# Shaping a nanobody interface against a MerR-type helix-turn-helix protein

A binder for this site must cover exposed nonpolar side chains on several helices while accommodating the polar and charged groups among them. Burying the former is generally favorable, whereas stripping water from the latter is costly unless they find new partners. The target is an HTH MerR-type domain-containing protein from Cyanophyceae, and the binder is a nanobody.

Target sequence: MAPQVIQANGHTLQELAWRLSTVRRKRVPIRTLRWWIEQLHMEPNEYGLYDDSDLALLISLVLFLKRCRSVAKFKTLLLQELETHAP

Starting nanobody: EVQLAESGGGLVEPGGSLRLSCAASGRKGIIILEGWGRQAPGKQRELVATINFNDDTYYVDSVKGRFTISRDNAKNTVYLQMNSLKPEDTAVYYCNAFQLYRDFSYKFSWGQGTQVTVSS

This is the structural model for those sequences.
Amino acid sequence: MAPQVIQANGHTLQELAWRLSTVRRKRVPIRTLRWWIEQLHMEPNEYGLYDDSDLALLISLVLFLKRCRSVAKFKTLLLQELETHAP
Amino acid sequence: EVQLAESGGGLVEPGGSLRLSCAASGRKGIIILEGWGRQAPGKQRELVATINFNDDTYYVDSVKGRFTISRDNAKNTVYLQMNSLKPEDTAVYYCNAFQLYRDFSYKFSWGQGTQVTVSS
Repeated sequence: MAPQVIQANGHTLQELAWRLSTVRRKRVPIRTLRWWIEQLHMEPNEYGLYDDSDLALLISLVLFLKRCRSVAKFKTLLLQELETHAP
Repeated sequence: EVQLAESGGGLVEPGGSLRLSCAASGRKGIIILEGWGRQAPGKQRELVATINFNDDTYYVDSVKGRFTISRDNAKNTVYLQMNSLKPEDTAVYYCNAFQLYRDFSYKFSWGQGTQVTVSS
């Protein structure tokens, strides 16, 4: 219902990489970003764009990877957090 | 839906300190990333500080060493301790949270904002 211009405000892969590079303080190659997206089962909208929630999940991953370079472990800890603290 | 309530803003002189709080209620998932953004008059909103579920943090360069983000999970509250305040820190500060649900869907939420004014 809400006629929010929902998909017009998404991010391209290049925009994601640029924003994530800023948070990472190191370049995020497009190849790496695509692999992260695949591992997190993220899908773009019909215009090929990712929304702010997708960006937030990637930021959480990037911060985690600074201390532990394992996407698999990130996913494991995320699932444990859901099990333990989600209602 | 989660409701985010900011508090702790106000008027302070340069060099002063403020502590912002953001209390979350009505949470139905886990918060995987939360933090603070700010928007000064006539400027775009910028990220200030963020913390993920694993306590990994990020600060924009202009506040590094002066601001500290922290979280009290027992109170469902995130804090921004703001020291050595400068007039350029004047802005409306918004807290935010990204929730993940058991079905792996996500929800982004903003608070209403709290005004911080740094002026002699």

The structures and binding effects described here, however plausible, are computed rather than measured. Numbering is sequential along each chain and follows no antibody scheme. Each mutant is compared with the template, the best design up to that point.

## The CDR2 edge and the helical face

The first mutant carries Y58H, and its predicted binding is diminished. In CDR2, the tyrosine lies against target V23 and L63; histidine keeps V23 but trades L63 for T22. Binder I32 and N52 also lose their hydrogen bonds to target S60, so the cost may extend beyond the substituted position.

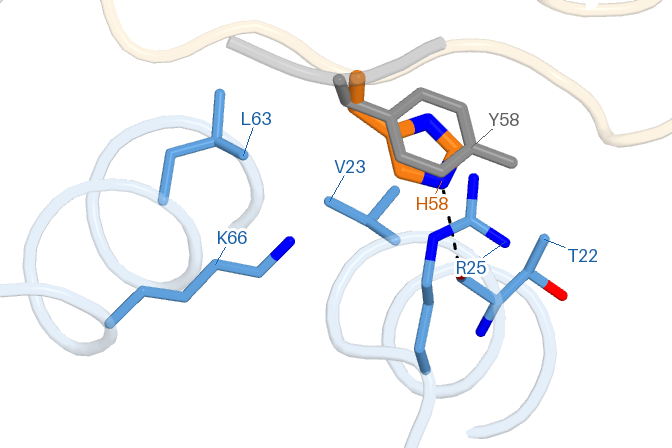
Y58H beside target T22, V23, R25, L63 and K66, with the old side chain gray, the new one orange and target residues blue. In every panel, a dashed line is a polar contact in that particular model; the description keeps to bonds found in a majority of the models.

With F98Y and L100I in CDR3, the binder is predicted to bind far less tightly. Position 98 exchanges target A56 for L57, position 100 loses target L78, and the binder shifts on the surface. Either the added hydroxyl or isoleucine's branching near the backbone could be responsible.

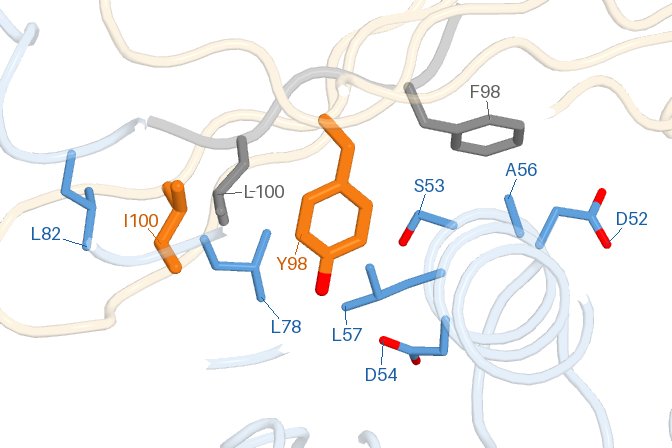
F98Y and L100I with target S53, A56, L57, L78 and L82.

Introducing I30V and Y58D gives an improvement in predicted binding. In CDR1, valine preserves isoleucine's contacts with target E81, L82, H85 and A86. Aspartate gives up target L63, keeps V23 and forms salt bridges with R25 and K66. Charge complementarity is an attractive explanation, although neither substitution is made alone. Both enter the template.

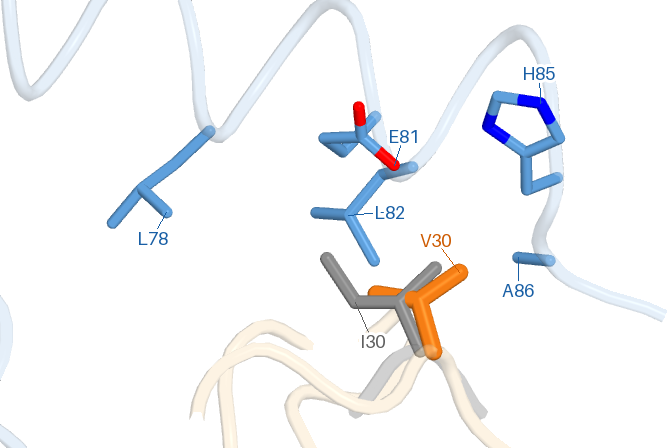
I30V among target L78, E81, L82, H85 and A86.

## CDR3 and the target's C-terminal helix

Should the binder carry F104L, its affinity is expected to rise. Phenylalanine rests on target L79 and L82, which leucine only grazes. The contacts do not explain why reduced packing should help. F104L is carried forward.

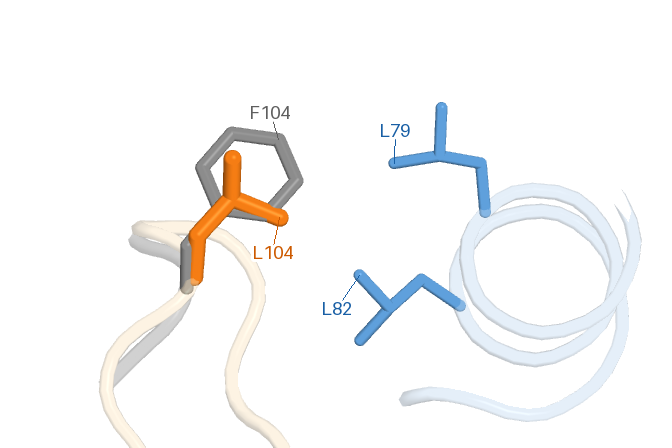
F104L near target L79 and L82.

The pair L100E and K107N is evaluated for binding, and the prediction is unfavorable. Glutamate retains target L82 but loses L78, while asparagine gives up lysine's marginal contact with target S53. A carboxylate among leucines is the likelier liability, since they cannot replace its lost hydration, but the effects are not separated.

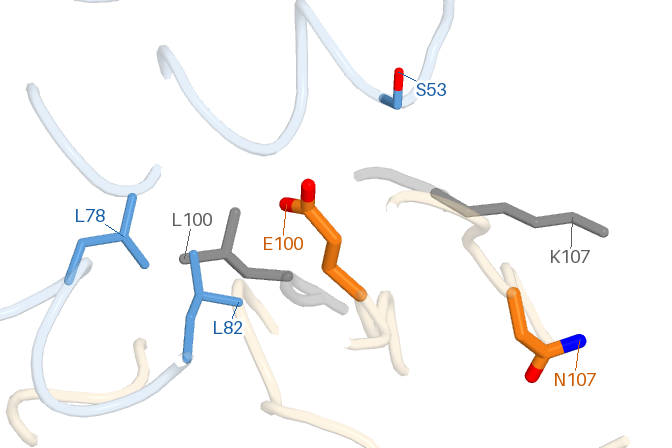
L100E and K107N with target S53, L78 and L82.

Here L100M and Y101N are examined, and modelled binding is diminished. Methionine keeps target L78 and L82 and also reaches L57; position 101 only brushes target L82 before and after. Methionine's flexibility may carry an entropic cost, or the tyrosine may support the binder's loop.

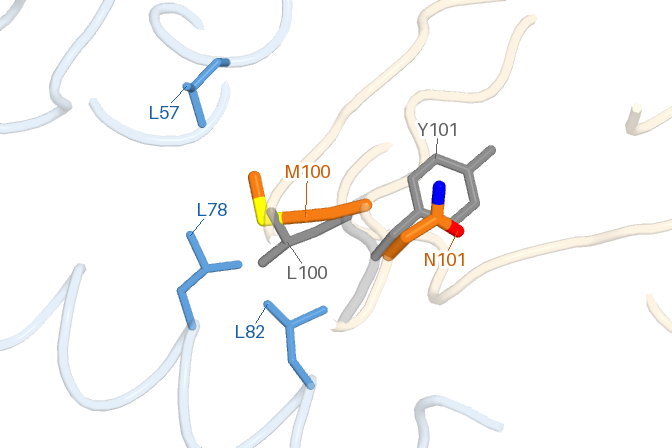
L100M and Y101N with target L57, L78 and L82.

## Along the central helix

With L33V, the binder appears in the model to bind less tightly. This CDR1 leucine spans target A56 and I59, whereas the shorter valine reaches only A56. Binder D58 and Y59 also lose their polar links to target R25, suggesting that length here helps seat CDR2.

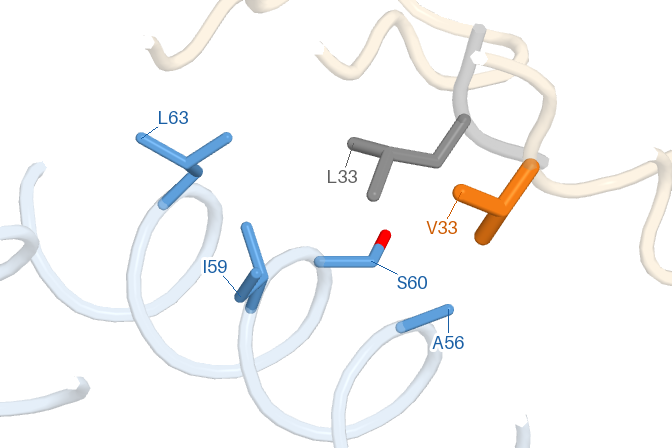
L33V facing target A56, I59, S60 and L63.

Introducing F108Y brings a large decline in predicted binding. Both CDR3 rings contact target D52 and A56, and the backbone hydrogen bond to target S53 survives, but packing against S53 is lost. The modest contact change hardly accounts for the penalty; a poorly accommodated hydroxyl might.

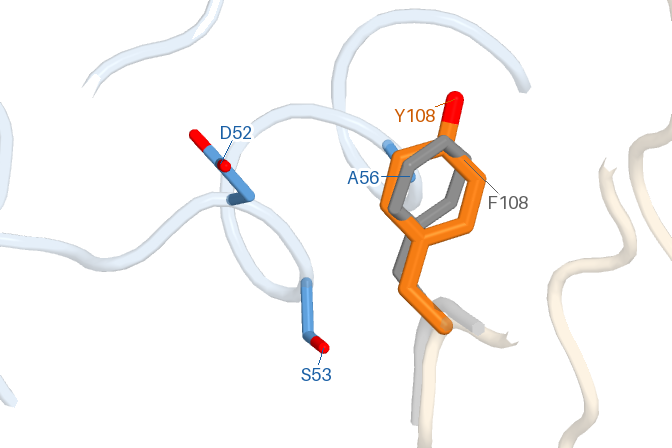
F108Y beside target D52, S53 and A56.

If the binder carries G29N and N54D, its affinity is expected to fall. Position 29 loses a glancing contact with target P87. Position 54 keeps its backbone hydrogen bond to target R67 but gains no salt bridge. An unpaired charge or the loss of glycine's backbone freedom could matter, though the contacts settle neither.

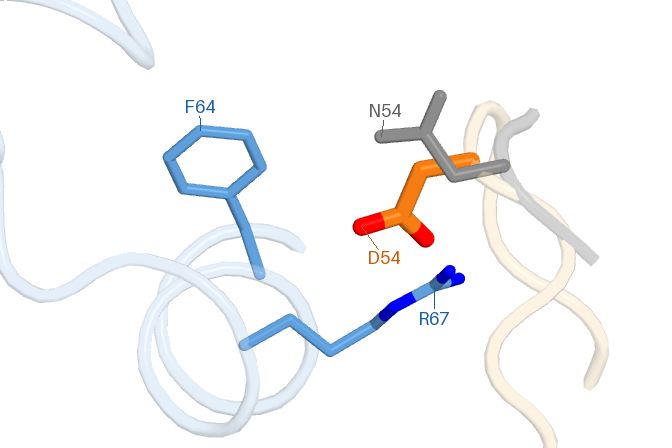
N54D near target F64 and R67.

For Y106F, the computed effect on binding is unfavorable. The CDR3 tyrosine lies against target S53, D54 and L57 and hydrogen-bonds to D54. Phenylalanine, lacking the hydroxyl, contacts target L57 and L78 instead, and binder F108 loses its backbone bond to target S53. The hydroxyl plausibly holds this part of the loop in register.

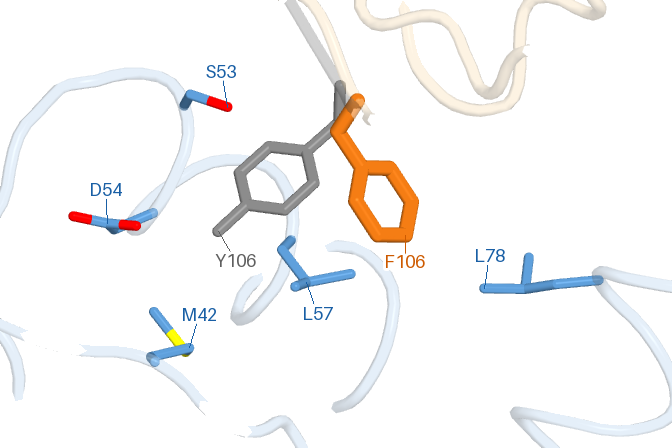
Y106F with target M42, S53, D54, L57 and L78.

## The nonpolar surface and its charged borders

When I32M and F53K are examined together, predicted binding is greatly diminished. Methionine preserves isoleucine's contacts with target L78 and E81. Lysine forms a salt bridge with target E81 but abandons the ring's packing against L77 and L78. An ion pair may be poor compensation for nonpolar burial, although methionine could share the blame.

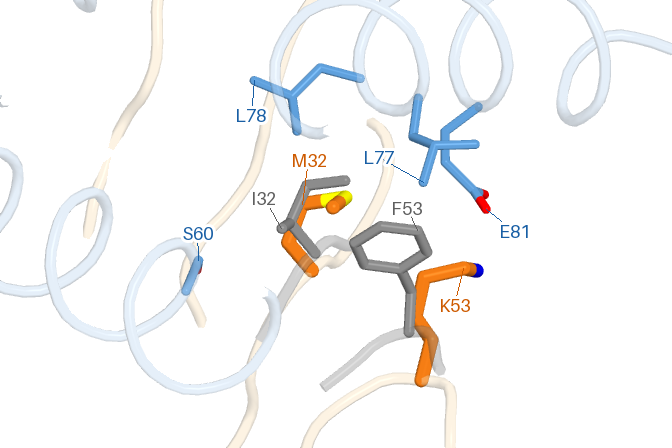
I32M and F53K with target S60, L77, L78 and E81.

With D58W, the binder is predicted to hold the target far less tightly. Tryptophan contacts target V23 and L63, as the original tyrosine does, and forfeits the salt bridge to R25. This supports the inference that negative charge serves position 58 better than a ring.

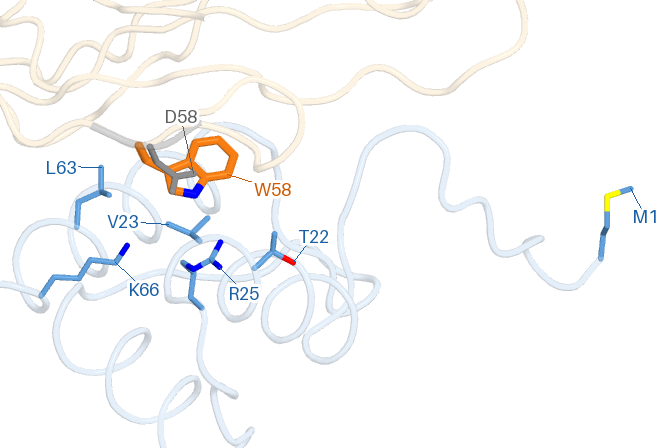
D58W among target T22, V23, R25, L63 and K66.

Introducing F53A produces a decline in computed binding. Phenylalanine covers target L77, L78 and E81, while alanine scarcely reaches E81. Because this substitution stands alone, it argues more directly that the ring's packing is useful.

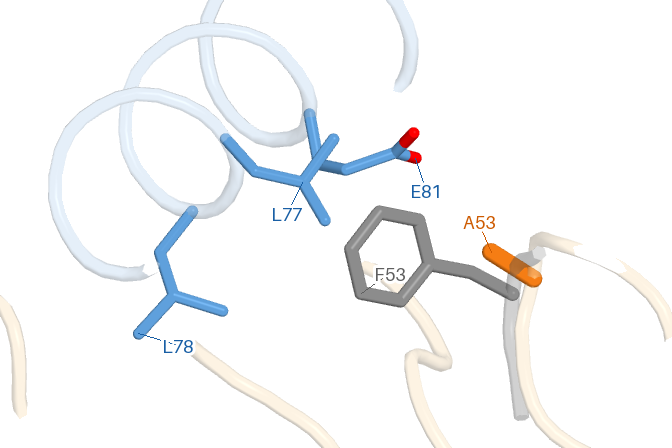
F53A opposite target L77, L78 and E81.

Should the binder carry Y106Q, its predicted affinity falls steeply. Glutamine keeps target S53 but loses L57 and D54, including the hydrogen bond. Taken with Y106F, this suggests that the position needs both the ring and the hydroxyl it presents.

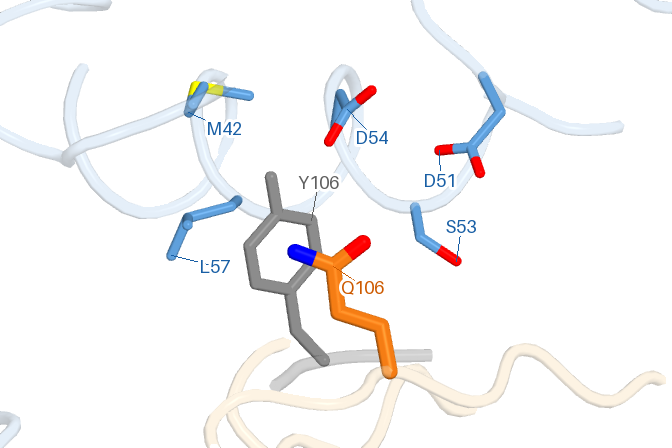
Y106Q with target M42, D51, S53, D54 and L57.

I32W is evaluated, and the binding prediction is strongly unfavorable. Tryptophan retains target L78 and E81, adds F74 and L77, and hydrogen-bonds to S60. Binder F53, however, loses target L78. The bulky indole may crowd its neighbor, a reminder that added contacts need not mean a better fit.

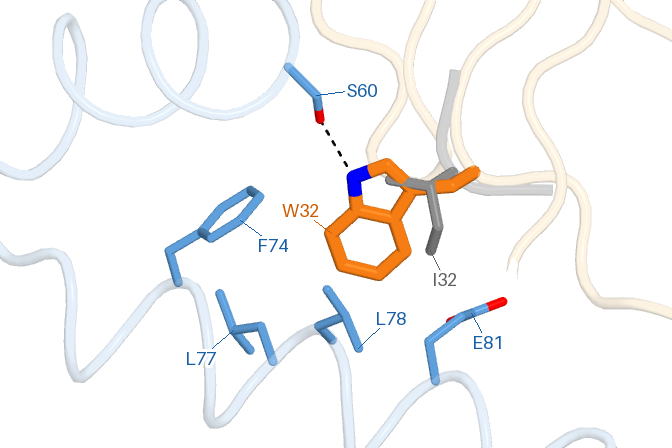
I32W among target S60, F74, L77, L78 and E81.

Here Y59T is examined, and predicted binding is weakened. The backbone hydrogen bond to target R25 persists, while binder I32 loses contact with target E81. Nothing at the substituted position clearly explains the result.

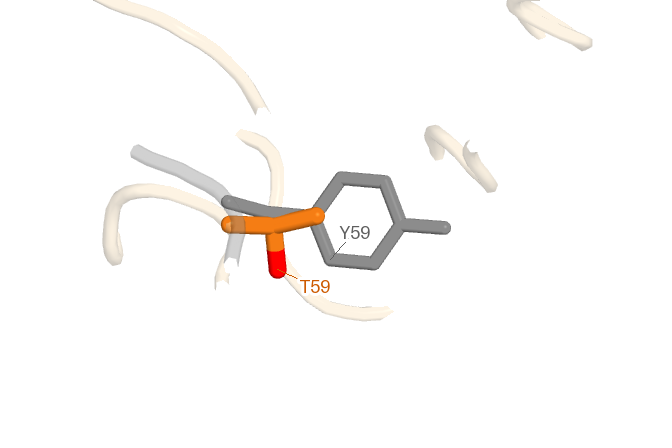
Y59T, with no target residue near enough to be drawn.

## The base of CDR3

With F98L, the binder is predicted to bind more tightly. Leucine meets the same target residues as phenylalanine: S53, A56 and L57. Binder I32 loses target E81 but regains its backbone hydrogen bond to S60, while binder L33 and N52 gain contacts with target S60 and L63, respectively. The smaller side chain may let neighboring loops settle onto the helix. F98L joins the template.

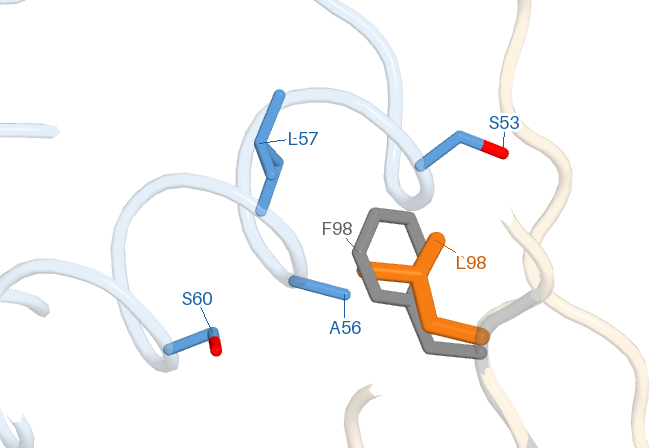
F98L facing target S53, A56, L57 and S60.

Introducing L98V causes a large decline in predicted binding. Valine keeps target A56 but loses S53 and L57, and binder R27 loses its hydrogen bond to the backbone of target H85. Valine is probably too short to span this patch.

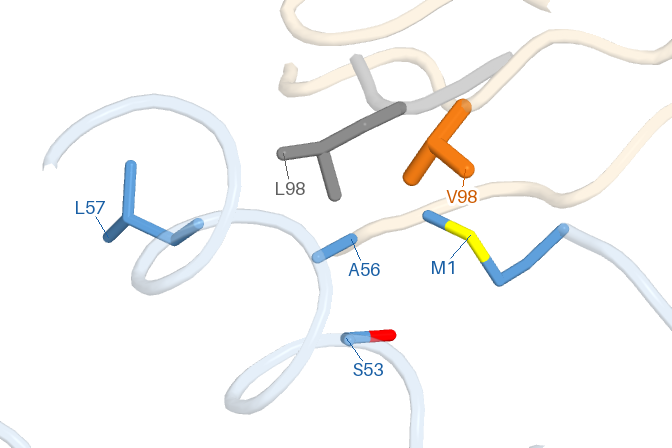
L98V with target M1, S53, A56 and L57.

## The assembled interface

The best design combines I30V, Y58D, F98L and F104L, and is predicted to bind far better than the starting nanobody.

Final sequence: EVQLAESGGGLVEPGGSLRLSCAASGRKGVIILEGWGRQAPGKQRELVATINFNDDTDYVDSVKGRFTISRDNAKNTVYLQMNSLKPEDTAVYYCNALQLYRDLSYKFSWGQGTQVTVSS

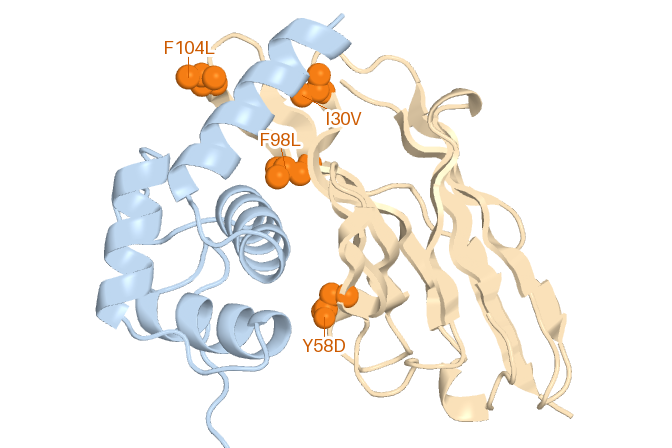
The whole final complex, with the target pale blue, the binder pale orange and side chains that differ from the start as orange spheres.

The predictions favor closely sized nonpolar side chains across the helices. Binder L33, L98 and F108 cover the region around target A56, while binder V30, I32, F53 and L100 cover the target's C-terminal stretch. Leucine is preferred to both phenylalanine and valine at binder position 98, and to phenylalanine at 104. Around this packing, the favored polar partners are an aspartate at binder position 58 for target R25 and a tyrosine at 106 for target D54. Binder D56 and D61 also form salt bridges, to target R67 and R25 respectively, though neither is varied.

The predictions disfavor shortening binder L33 or F53, enlarging I32 to tryptophan, adding a hydroxyl to F108, placing a ring at 58, exchanging Y59 for threonine, or removing either the ring or the hydroxyl of Y106. Replacing binder L100 also looks unpromising, although that evidence comes only from paired substitutions.